# Reading an Antibody Interface on a UPF0033 Domain

One glutamate does much of the organizing at this site. It lies on a helix of the target, a UPF0033 domain-containing protein from Chloroflexota, and both chains of the starting antibody Fv reach it. Around it are nonpolar patches, an arginine, and a strand edge with backbone available for hydrogen bonds. Every pose and every effect on binding described here is computed, taken from how a structure prediction model rates the interface; none is measured.

The target sequence: MDRRQSDRTYQLIGCPDFLSHRKGIPMALKQLDVRGEICPYPMMKTVQALKKLSPADQGLEVITDHAPALETIPTQAARLGYQATIEETGSPEWRITLTRS

The starting Fv, heavy chain (VH) and light chain (VL): VH: QVQLQQSGPGLVKPSQTLSLTCGISGDSIGATGIFWNWLRQSPSRGLEWLGRTYYGSRWINDYAVSMKSRITINPDTSRNQFSLQLNSVTPEDTAVYYCARVALRNSGGRVARSVVWGRGTLVTVSS VL: QSVLTQPPSASGTPGQRVTISCSGSSSSLDFSIVNWYQQVPGKPPKLLIYYDSNRASGVSDRFSGSKSGTSASLAISGLQSEDEADYYCEASDPGGEVWVFGGGTKLTVL

The predicted pose of the binder on its target:
């Protein structure tokens, strides 16, 4: 019994559309694009956006091309009860996902 | 493992230019999320940050406000090193000068900060 | 230029807990990250605490950091003789300096 399905399973796992069909769970990550902004504005705008989230919002996705924001945004977000994950999406571009801890 | 090797003269006359170099082994100067810093330390002024260079879509320099008129930091990608030039020095510029690498890493979904320091170079500004 | 104020010295005996303070203006601390460094004589500084309260890799859990309002604090529990060193707080200055250091605290272990 040969399971070459791991290549196809890998392709299905790597394809976000089958994970996105979880209907009934709202995708309540607000988005904030601060590309082109420099210190202190990426961090300031992020803090302001986090404070405006409703309780139904799961968090915030921040898009930045400003490398220093990788230090300042997660730290300030943690003070507001948000944990951060960072994904490099270009050179230089990052997506910082902030979710309630 | 990343190491920083500092070089440059230890004695500089007033009004001249202080020039130091920091060589990098175990990393590329052009790596994203990495910041290449110069600092100094003296008994009278303590620890002072002077400036940094880093690569985004281009080379970016940030300099301490007090130093902007006299400082230049240059990356050299072909030699994998970066330099400090401080113009018009006075005896108040006498200090131990450090280069430092600040790295930001995604570790378990969180950003971790690490800092690697050069050994330091004492530069004396004296007639 | 912003100033971070530390006591110039601190002391304790082995096994005790020592706290080192760092204070600045409220506008400076609203937008800054506080880091802590240990410097043993004759060596470069070493990062202990980053982003207010996170221990750097390889740093003992006897070291902890916190920040509240315009003040930050480094605590050292279970004091040991090798903790005798200079300790510096460091933060960003919203006016343009990326690293602003306190004046340092010389810790003596009695």
């Amino acid at each position: 019994m040969d399971r070459r399905q791991s290549d196809r399973t890998y392709q299905l796992i790597g394809c976000p559309d089958f994970l996105s069909h979880r209907k009934g769970i709202p995708m309540a990550l607000k988005q904030l694009d601060v590309r082109g902004e420099i210190c202190p504005y990426p961090m300031m705008k992020t803090v302001q956006a986090l404070k405006k989230l409703s309780p139904a919002d799961q968090g915030l996705e921040v898009i930045t091309d400003h490398a220093p924001a990788l230090e300042t945004i997660p730290t300030q977000a943690a003070r507001l009860g948000y944990q951060a994950t960072i994904e490099e999406t270009g050179s230089p571009e990052w997506r910082i996902t902030l979710t309630r801890s | 493992q990343v190491q920083l090797q500092q070089s440059g003269p230890g004695l500089v006359k007033p009004s001249q230019t202080l020039s130091l170099t920091c060589g990098i082994s175990g990393d590329s100067i052009g790596a994203t999320g990495i910041f290449w810093n110069w600092l100094r330390q003296s008994p009278s002024r303590g620890l002072e940050w002077l400036g940094r260079t880093y690569y985004g879509s281009r080379w970016i320099n940030d300099y301490a406000v007090s130093m902007k008129s006299r400082i230049t930091i240059n990356p050299d990608t072909s030699r994998n090193q970066f330099s400090l030039q401080l113009n018009s020095v006075t005896p108040e510029d006498t200090a131990v000068y450090y280069c430092a690498r600040v790295a930001l890493r995604n570790s378990g979904g969180r950003v971790a900060r690490s800092v690697v320091w050069g050994r330091g170079t004492l530069v004396t500004v004296s007639s | 230029q912003s100033v971070l104020t530390q006591p110039p010295s601190a002391s304790g005996t082995p096994g005790q807990r020592v706290t080192i303070s760092c204070s600045g203006s409220s506008s400076s601390l609203d937008f800054s990250i506080v880091n802590w460094y240990q410097q043993v004589p004759g060596k470069p500084p070493k990062l202990l605490i980053y982003y207010d309260s996170n221990r750097a890799s390889g740093v003992s859990d006897r070291f902890s950091g916190s920040k509240s309002g315009t003040s930050a604090s480094l605590a050292i529990s279970g004091l040991q003789s090798e903790d005798e060193a200079d300790y510096y707080c460091e933060a960003s200055d919203p006016g343009g300096e990326v690293w602003v250091f306190g004046g340092g605290t010389k810790l003596t272990v009695l």

Each chain is numbered sequentially from its first residue as shown, not by an antibody scheme.

The glutamate is E71. In the starting pose, VH R113 forms a salt bridge with it, while VH L104, VL I33 and VL Y51 pack against it. Nearby, VH F35 and Y54 cover target A67 and P68, VH T32 hydrogen-bonds to target E88, VH N106 hydrogen-bonds to the backbone of target I86, and VL D52 pairs with target R79.

Each round makes one or more substitutions in the current lead, which is replaced only when a variant ranks higher. Before reading past each round's first sentence, try to guess the result.

## Round 1: VL Y51→F

This round substitutes VL Y51→F in CDR-L2, removing one hydroxyl and keeping the ring. The variant ranks far lower than the current lead, which stays as it is. In the lead, Y51 packs against target E71. With F51, the model no longer settles on a placement it trusts, so there is no new contact to compare. A likely reason is that a purely nonpolar ring suits a charged glutamate less well than tyrosine does.

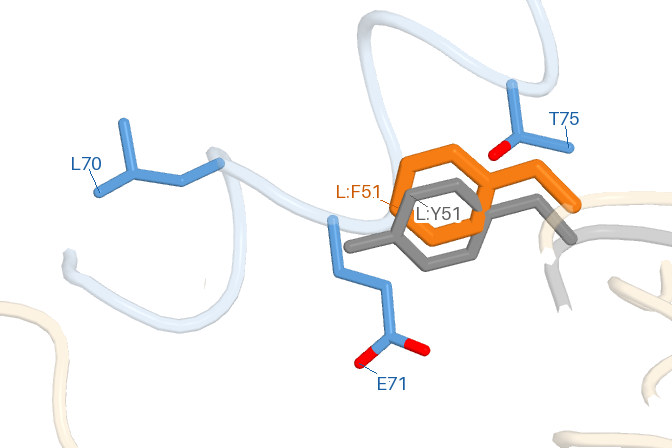
Close-up of VL Y51→F, with the old side chain gray, the new one orange, and target L70, E71 and T75 blue. Throughout, dashed lines are the polar contacts of just the one model drawn; the discussion ignores those that don't recur across predictions.

## Round 2: VH Y54→F/G56→R

Two CDR-H2 positions change together: VH Y54→F/G56→R. The pair ranks far lower, and the lead is kept. Y54 packs on target P68, and G56 only just reaches target P92. The variant has no reliable pose, so neither new side chain can be assigned a contact. Bringing a large, charged arginine to a spot held by glycine may be costly, but the lost tyrosine hydroxyl could matter too. The round cannot separate them.

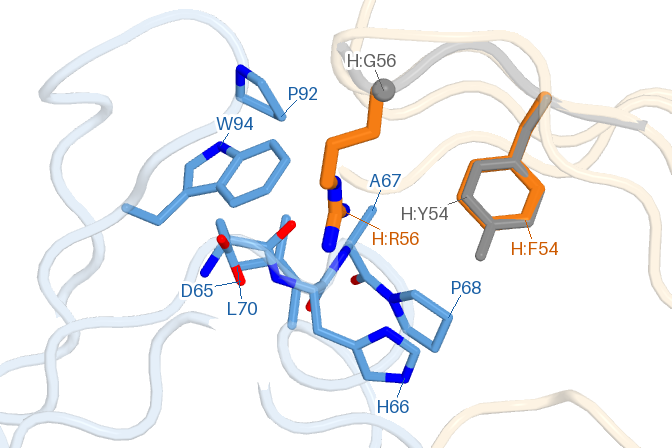
Close-up of VH G56→R and Y54→F, the variant laid onto the earlier design's pose, with target D65, H66, A67, P68, L70, P92 and W94.

## Round 3: VH G56→T/G109→A

This round pairs VH G56→T in CDR-H2 with G109→A in CDR-H3. It ranks far lower than the current lead, so neither substitution is carried forward. Both glycines sit at the edge of the contact, G56 beside target P92 and G109 beside target A84 and T85. The model cannot place the variant with confidence. Both substitutions add bulk where the lead has none, which is a plausible cause, though the blame cannot be divided.

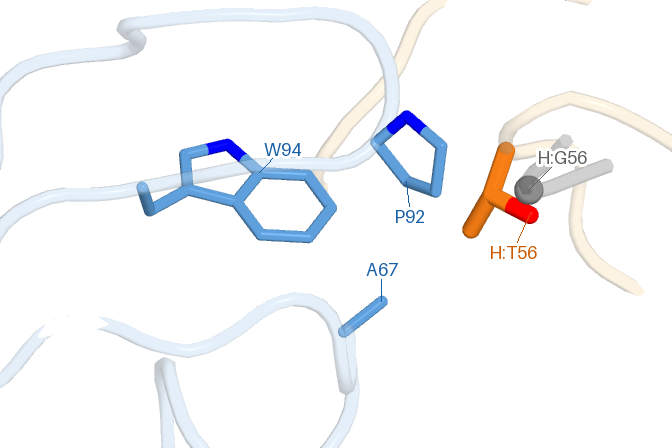
Close-up of VH G56→T, with target A67, P92 and W94.

## Round 4: VH S57→L/R113→Y

VH S57→L in CDR-H2 is joined by R113→Y in CDR-H3. The variant ranks far lower, and the lead stands. S57 packs on target P92, while R113 forms the salt bridge with target E71. Once both change, the predicted complex loses its defined arrangement. Tyrosine carries no positive charge to pair with E71, which may explain much of the fall, but the effect of leucine at 57 stays hidden behind it.

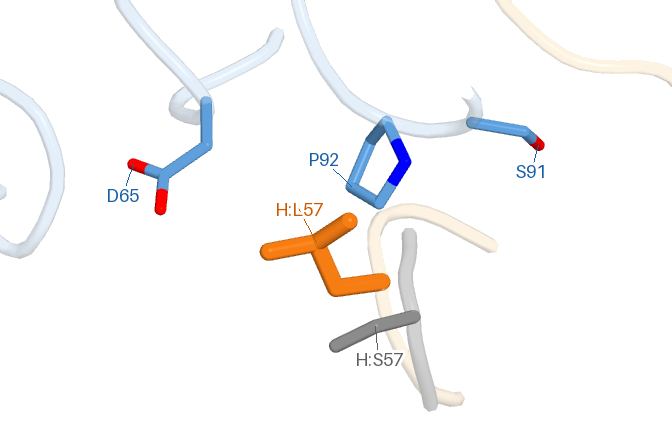
Close-up of VH S57→L, the variant laid onto the earlier design's pose, with target D65, S91 and P92.

## Round 5: VH F35→S/VL S32→V

One substitution falls on each chain: VH F35→S in CDR-H1 and VL S32→V in CDR-L1. Together they rank far lower, leaving the lead unchanged. F35 lays its ring against target A67 and P68. S32 hydrogen-bonds to target R79 through its own backbone, a contact that does not directly use the side chain. No trustworthy pose emerges for the variant. Serine is too small and polar to replace the phenylalanine's nonpolar surface, a reasonable suspicion that this paired test cannot confirm.

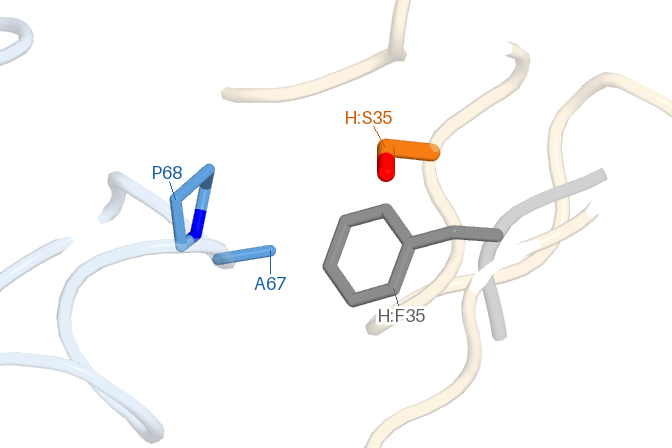
Close-up of VH F35→S, with target A67 and P68.

## Round 6: VH R113→Y

Here VH R113→Y is made alone. It ranks far lower than the current lead, which remains in place. The arginine's salt bridge with target E71 is the contact at stake, and the model finds no dependable pose for the tyrosine version. Because nothing else changes, the drop belongs to this substitution. The simplest inference is that the site misses the positive charge opposite E71.

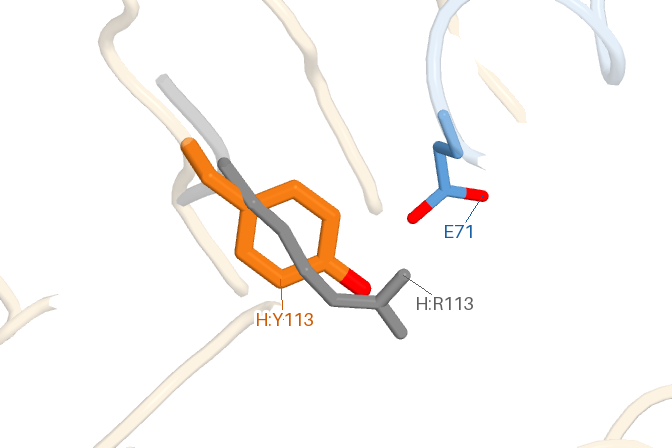
Close-up of VH R113→Y, the variant laid onto the earlier design's pose, with target E71.

## Round 7: VH R113→Y/VL S32→R

VH R113→Y returns, now with VL S32→R in CDR-L1. The combination ranks far lower, and neither substitution is kept. The lead has the R113 salt bridge with target E71 and the backbone hydrogen bond from S32 to target R79. Again the variant's position is left unresolved. The new arginine would put positive charge near R79, which is also positive, so repulsion is possible. Still, R113→Y is enough to cause a large drop alone, so S32→R cannot be judged here.

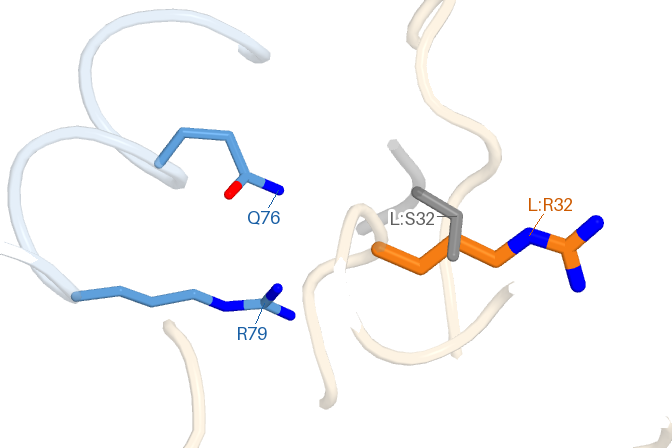
Close-up of VL S32→R, with target Q76 and R79.

## Round 8: VH R113→N

The same CDR-H3 position now takes a smaller polar residue, VH R113→N. This, too, ranks far lower than the current lead, so arginine stays. Asparagine is polar but uncharged, and it is shorter than arginine. The salt bridge with target E71 cannot form, and the model gives no firm pose to show what might replace it. Tyrosine and asparagine differ in size and shape but share the missing positive charge, which makes charge the likeliest common cause.

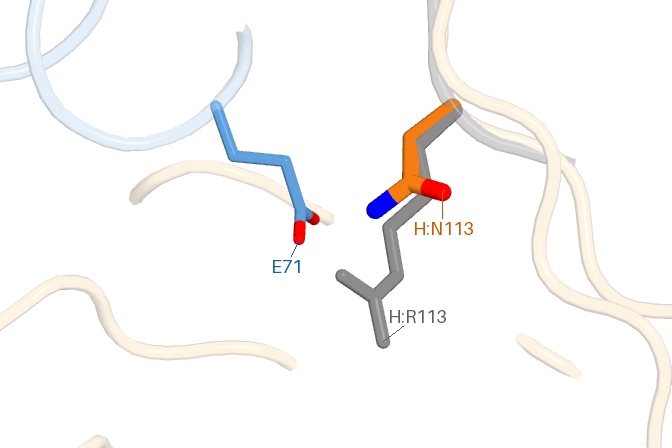
Close-up of VH R113→N, the variant laid onto the earlier design's pose, with target E71.

## Round 9: VH F35→Y

VH F35→Y adds a single hydroxyl to the CDR-H1 ring. The variant ranks far lower, and phenylalanine is retained. F35 packs on target A67 and P68, both nonpolar. With tyrosine, the prediction does not converge on a believable interface. The added polar group may be poorly accommodated against that surface, although without a pose this remains an inference.

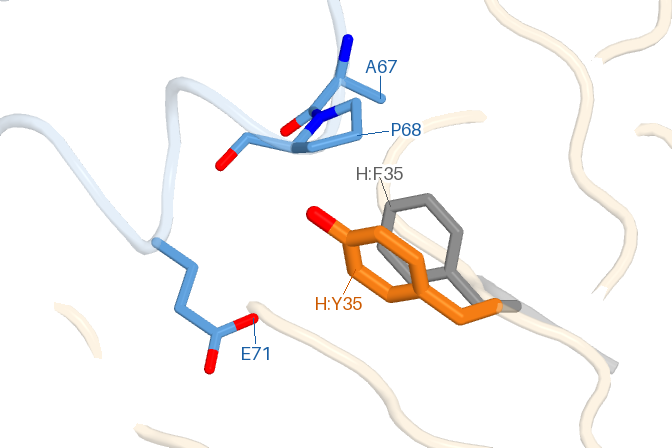
Close-up of VH F35→Y, with target A67, P68 and E71.

## Round 10: VH Y54→M

In CDR-H2, VH Y54→M exchanges an aromatic ring for a flexible nonpolar chain. It ranks far lower than the current lead, which carries on unchanged. Y54 packs on target P68, and the methionine version yields no pose firm enough to read. Methionine can still make nonpolar contact, so greasiness alone does not seem to be enough. The flat, rigid ring probably matters against the proline.

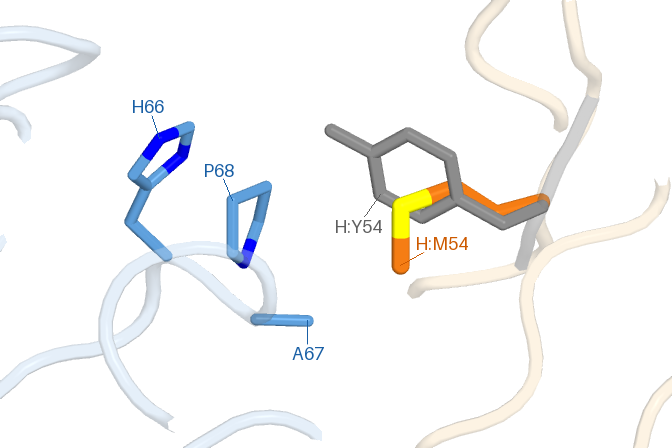
Close-up of VH Y54→M, the variant laid onto the earlier design's pose, with target H66, A67 and P68.

## Round 11: VH T32→V

VH T32→V, in CDR-H1, replaces a hydroxyl with a methyl group at nearly the same size. It ranks higher and becomes the current lead. T32 hydrogen-bonds to target E88; V32 gives that up and packs on target P92 and W94. Elsewhere, VH G109 gains a backbone-to-backbone hydrogen bond with target I86, while VH S57 loses its packing on P92. The likely gain is nonpolar contact with a proline and a tryptophan, worth more here than the lost hydrogen bond.

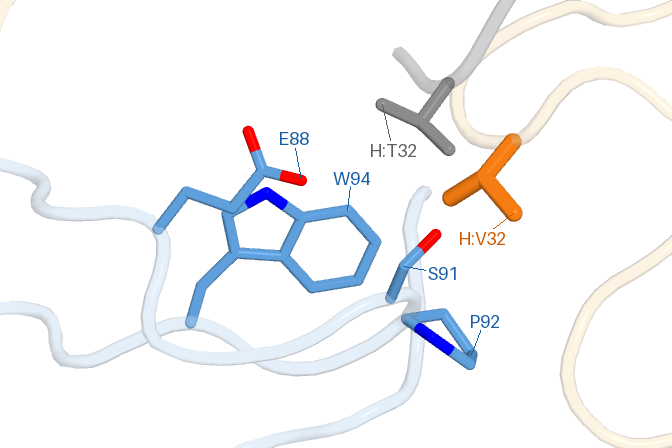
Close-up of VH T32→V, with target E88, S91, P92 and W94.

## Round 12: VH G33→F/S107→A

Building on V32, this round combines VH G33→F in CDR-H1 with S107→A in CDR-H3. The pair ranks higher, and both substitutions join the lead. G33 hardly meets target A67, whereas F33 packs on target L70, I86, E87, E88 and W94. Position 107 has no steady target contact before or after.

The pose shifts as well. V32 moves from P92 and W94 to E88, F35 leaves P68, and S57 gains hydrogen bonds to target S91 through both its backbone and its side chain. The broad new aromatic surface is the likeliest source of the gain, though S107→A was not tested apart from it.

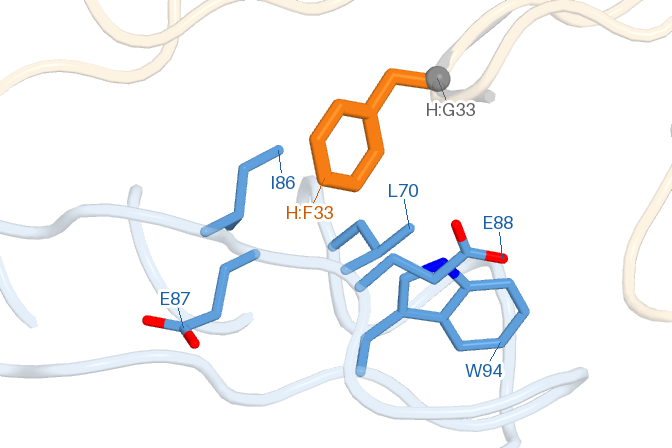
Close-up of VH G33→F, the old binder laid onto the new pose, with target L70, I86, E87, E88 and W94.

## Round 13: VH V111→Y/VL F31→L

VH V111→Y in CDR-H3 is paired with VL F31→L in CDR-L1. The variant ranks far lower than the current lead, so both are dropped. This time there is a pose to examine. V111 packs on target P74 and I86, but Y111 keeps only I86. F31 packs on target M43, while L31 instead makes a backbone hydrogen bond to target Q76.

The binder shifts: F35 and Y54 regain P68, and VL S32 regains its backbone bond to R79, but V32 loses E88 and F33 loses I86 and E87. Lost nonpolar packing could account for the drop, but the contacts are mixed and the two substitutions are not separated.

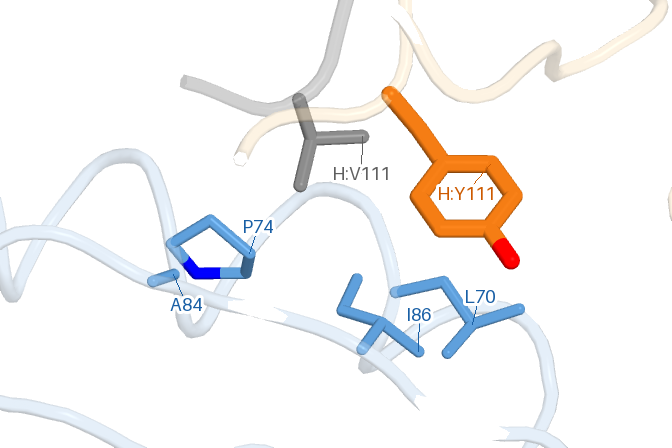
Close-up of VH V111→Y, with target L70, P74, A84 and I86.

## Round 14: VL W99→F

VL W99→F trims a large aromatic residue in CDR-L3 to a smaller one. It ranks far higher and becomes the current lead. W99 has no steady target contact, and F99 only grazes target E71, so its own contacts do not explain the size of the gain.

The changes lie around it: VH V111 adds packing on target A84, VL D30 forms a salt bridge with target R79, and VL Y51 adds packing on target T75. VH S57 loses its side-chain hydrogen bond to the backbone of S91. Perhaps the smaller ring lets neighboring residues settle better, but that is only an inference.

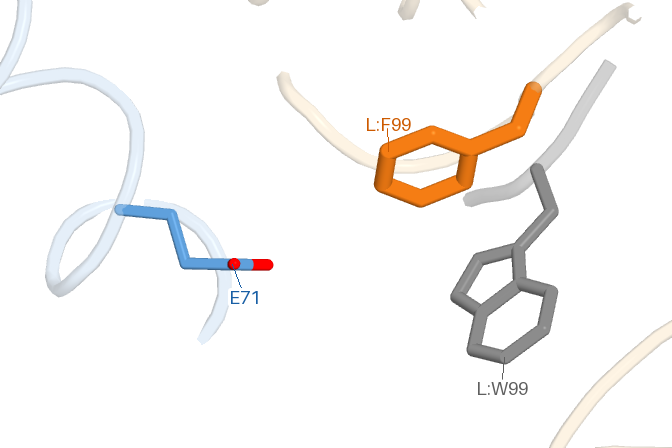
Close-up of VL W99→F, with target E71.

## Round 15: VH G56→E/L104→Y

VH G56→E in CDR-H2 comes with L104→Y in CDR-H3. Together they rank far lower, and the lead keeps its glycine and leucine. G56 lies close to target S91, P92 and W94 without firm contact, while L104 packs on target L70, E71 and I86. The variant has no pose that can be relied on. Tyrosine may be too bulky or polar for leucine's place, but the glutamate could be equally responsible.

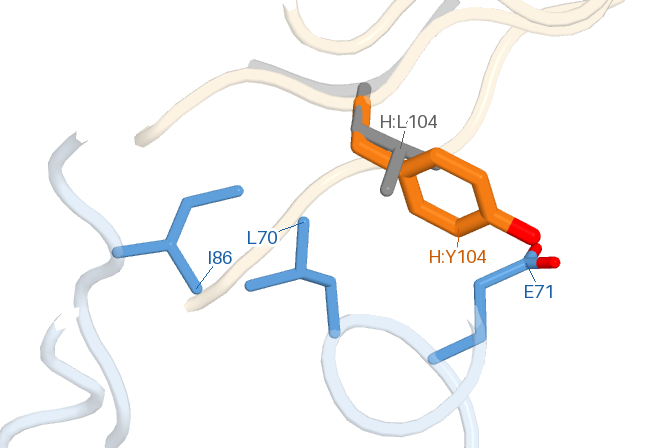
Close-up of VH L104→Y, the variant laid onto the earlier design's pose, with target L70, E71 and I86.

## The best design

The overall best is the lead from round 14, carrying VH T32→V/G33→F/S107→A and VL W99→F. It ranks far higher than the start, with a confident predicted interface.

The final Fv, VH and VL: VH: QVQLQQSGPGLVKPSQTLSLTCGISGDSIGAVFIFWNWLRQSPSRGLEWLGRTYYGSRWINDYAVSMKSRITINPDTSRNQFSLQLNSVTPEDTAVYYCARVALRNAGGRVARSVVWGRGTLVTVSS VL: QSVLTQPPSASGTPGQRVTISCSGSSSSLDFSIVNWYQQVPGKPPKLLIYYDSNRASGVSDRFSGSKSGTSASLAISGLQSEDEADYYCEASDPGGEVFVFGGGTKLTVL

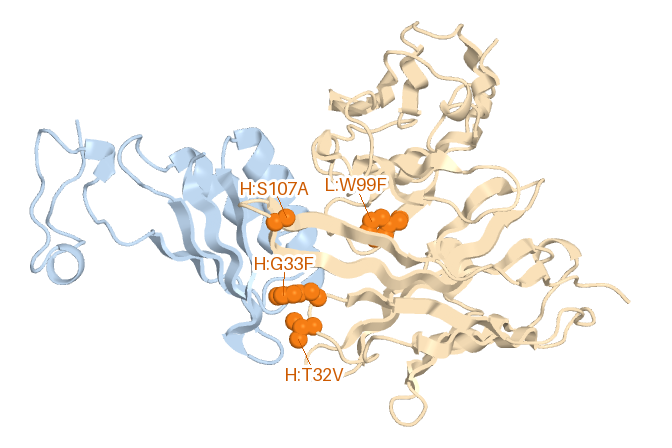
The whole final complex, target pale blue and binder pale orange, with the side chains that differ from the start as orange spheres.

## What this target wants from a binder

The predictions favor a positive charge opposite E71. VH R113 supplies it, and both uncharged replacements tested alone rank far lower. They also favor tyrosine at VL 51, which in the final pose both packs on E71 and hydrogen-bonds to it; removing only the hydroxyl is costly.

Near A67 and P68, they favor phenylalanine at VH 35, not tyrosine, and an aromatic tyrosine at VH 54, not methionine. Along L70, I86 and W94, a large aromatic at VH 33 looks valuable, with the caution that it arrived alongside S107→A. Valine outranks threonine at VH 32, and phenylalanine outranks tryptophan at VL 99, even though the latter barely meets the target.

Nonpolar residues at VH 104 and 111 and VL 31 fit their surroundings, but their replacements were tested only in pairs. The same doubt covers VH 56, where arginine, threonine and glutamate each appear in a variant that ranks far lower; keeping glycine is the cautious choice. Near R79, acidic VL D30 suits the target's positive charge, while VL K67 sits close by with a like charge and remains untested.

The things to avoid, then, are losing the charge facing E71, altering the aromatic residues over A67 and P68, and assuming that a residue without direct contact has no influence.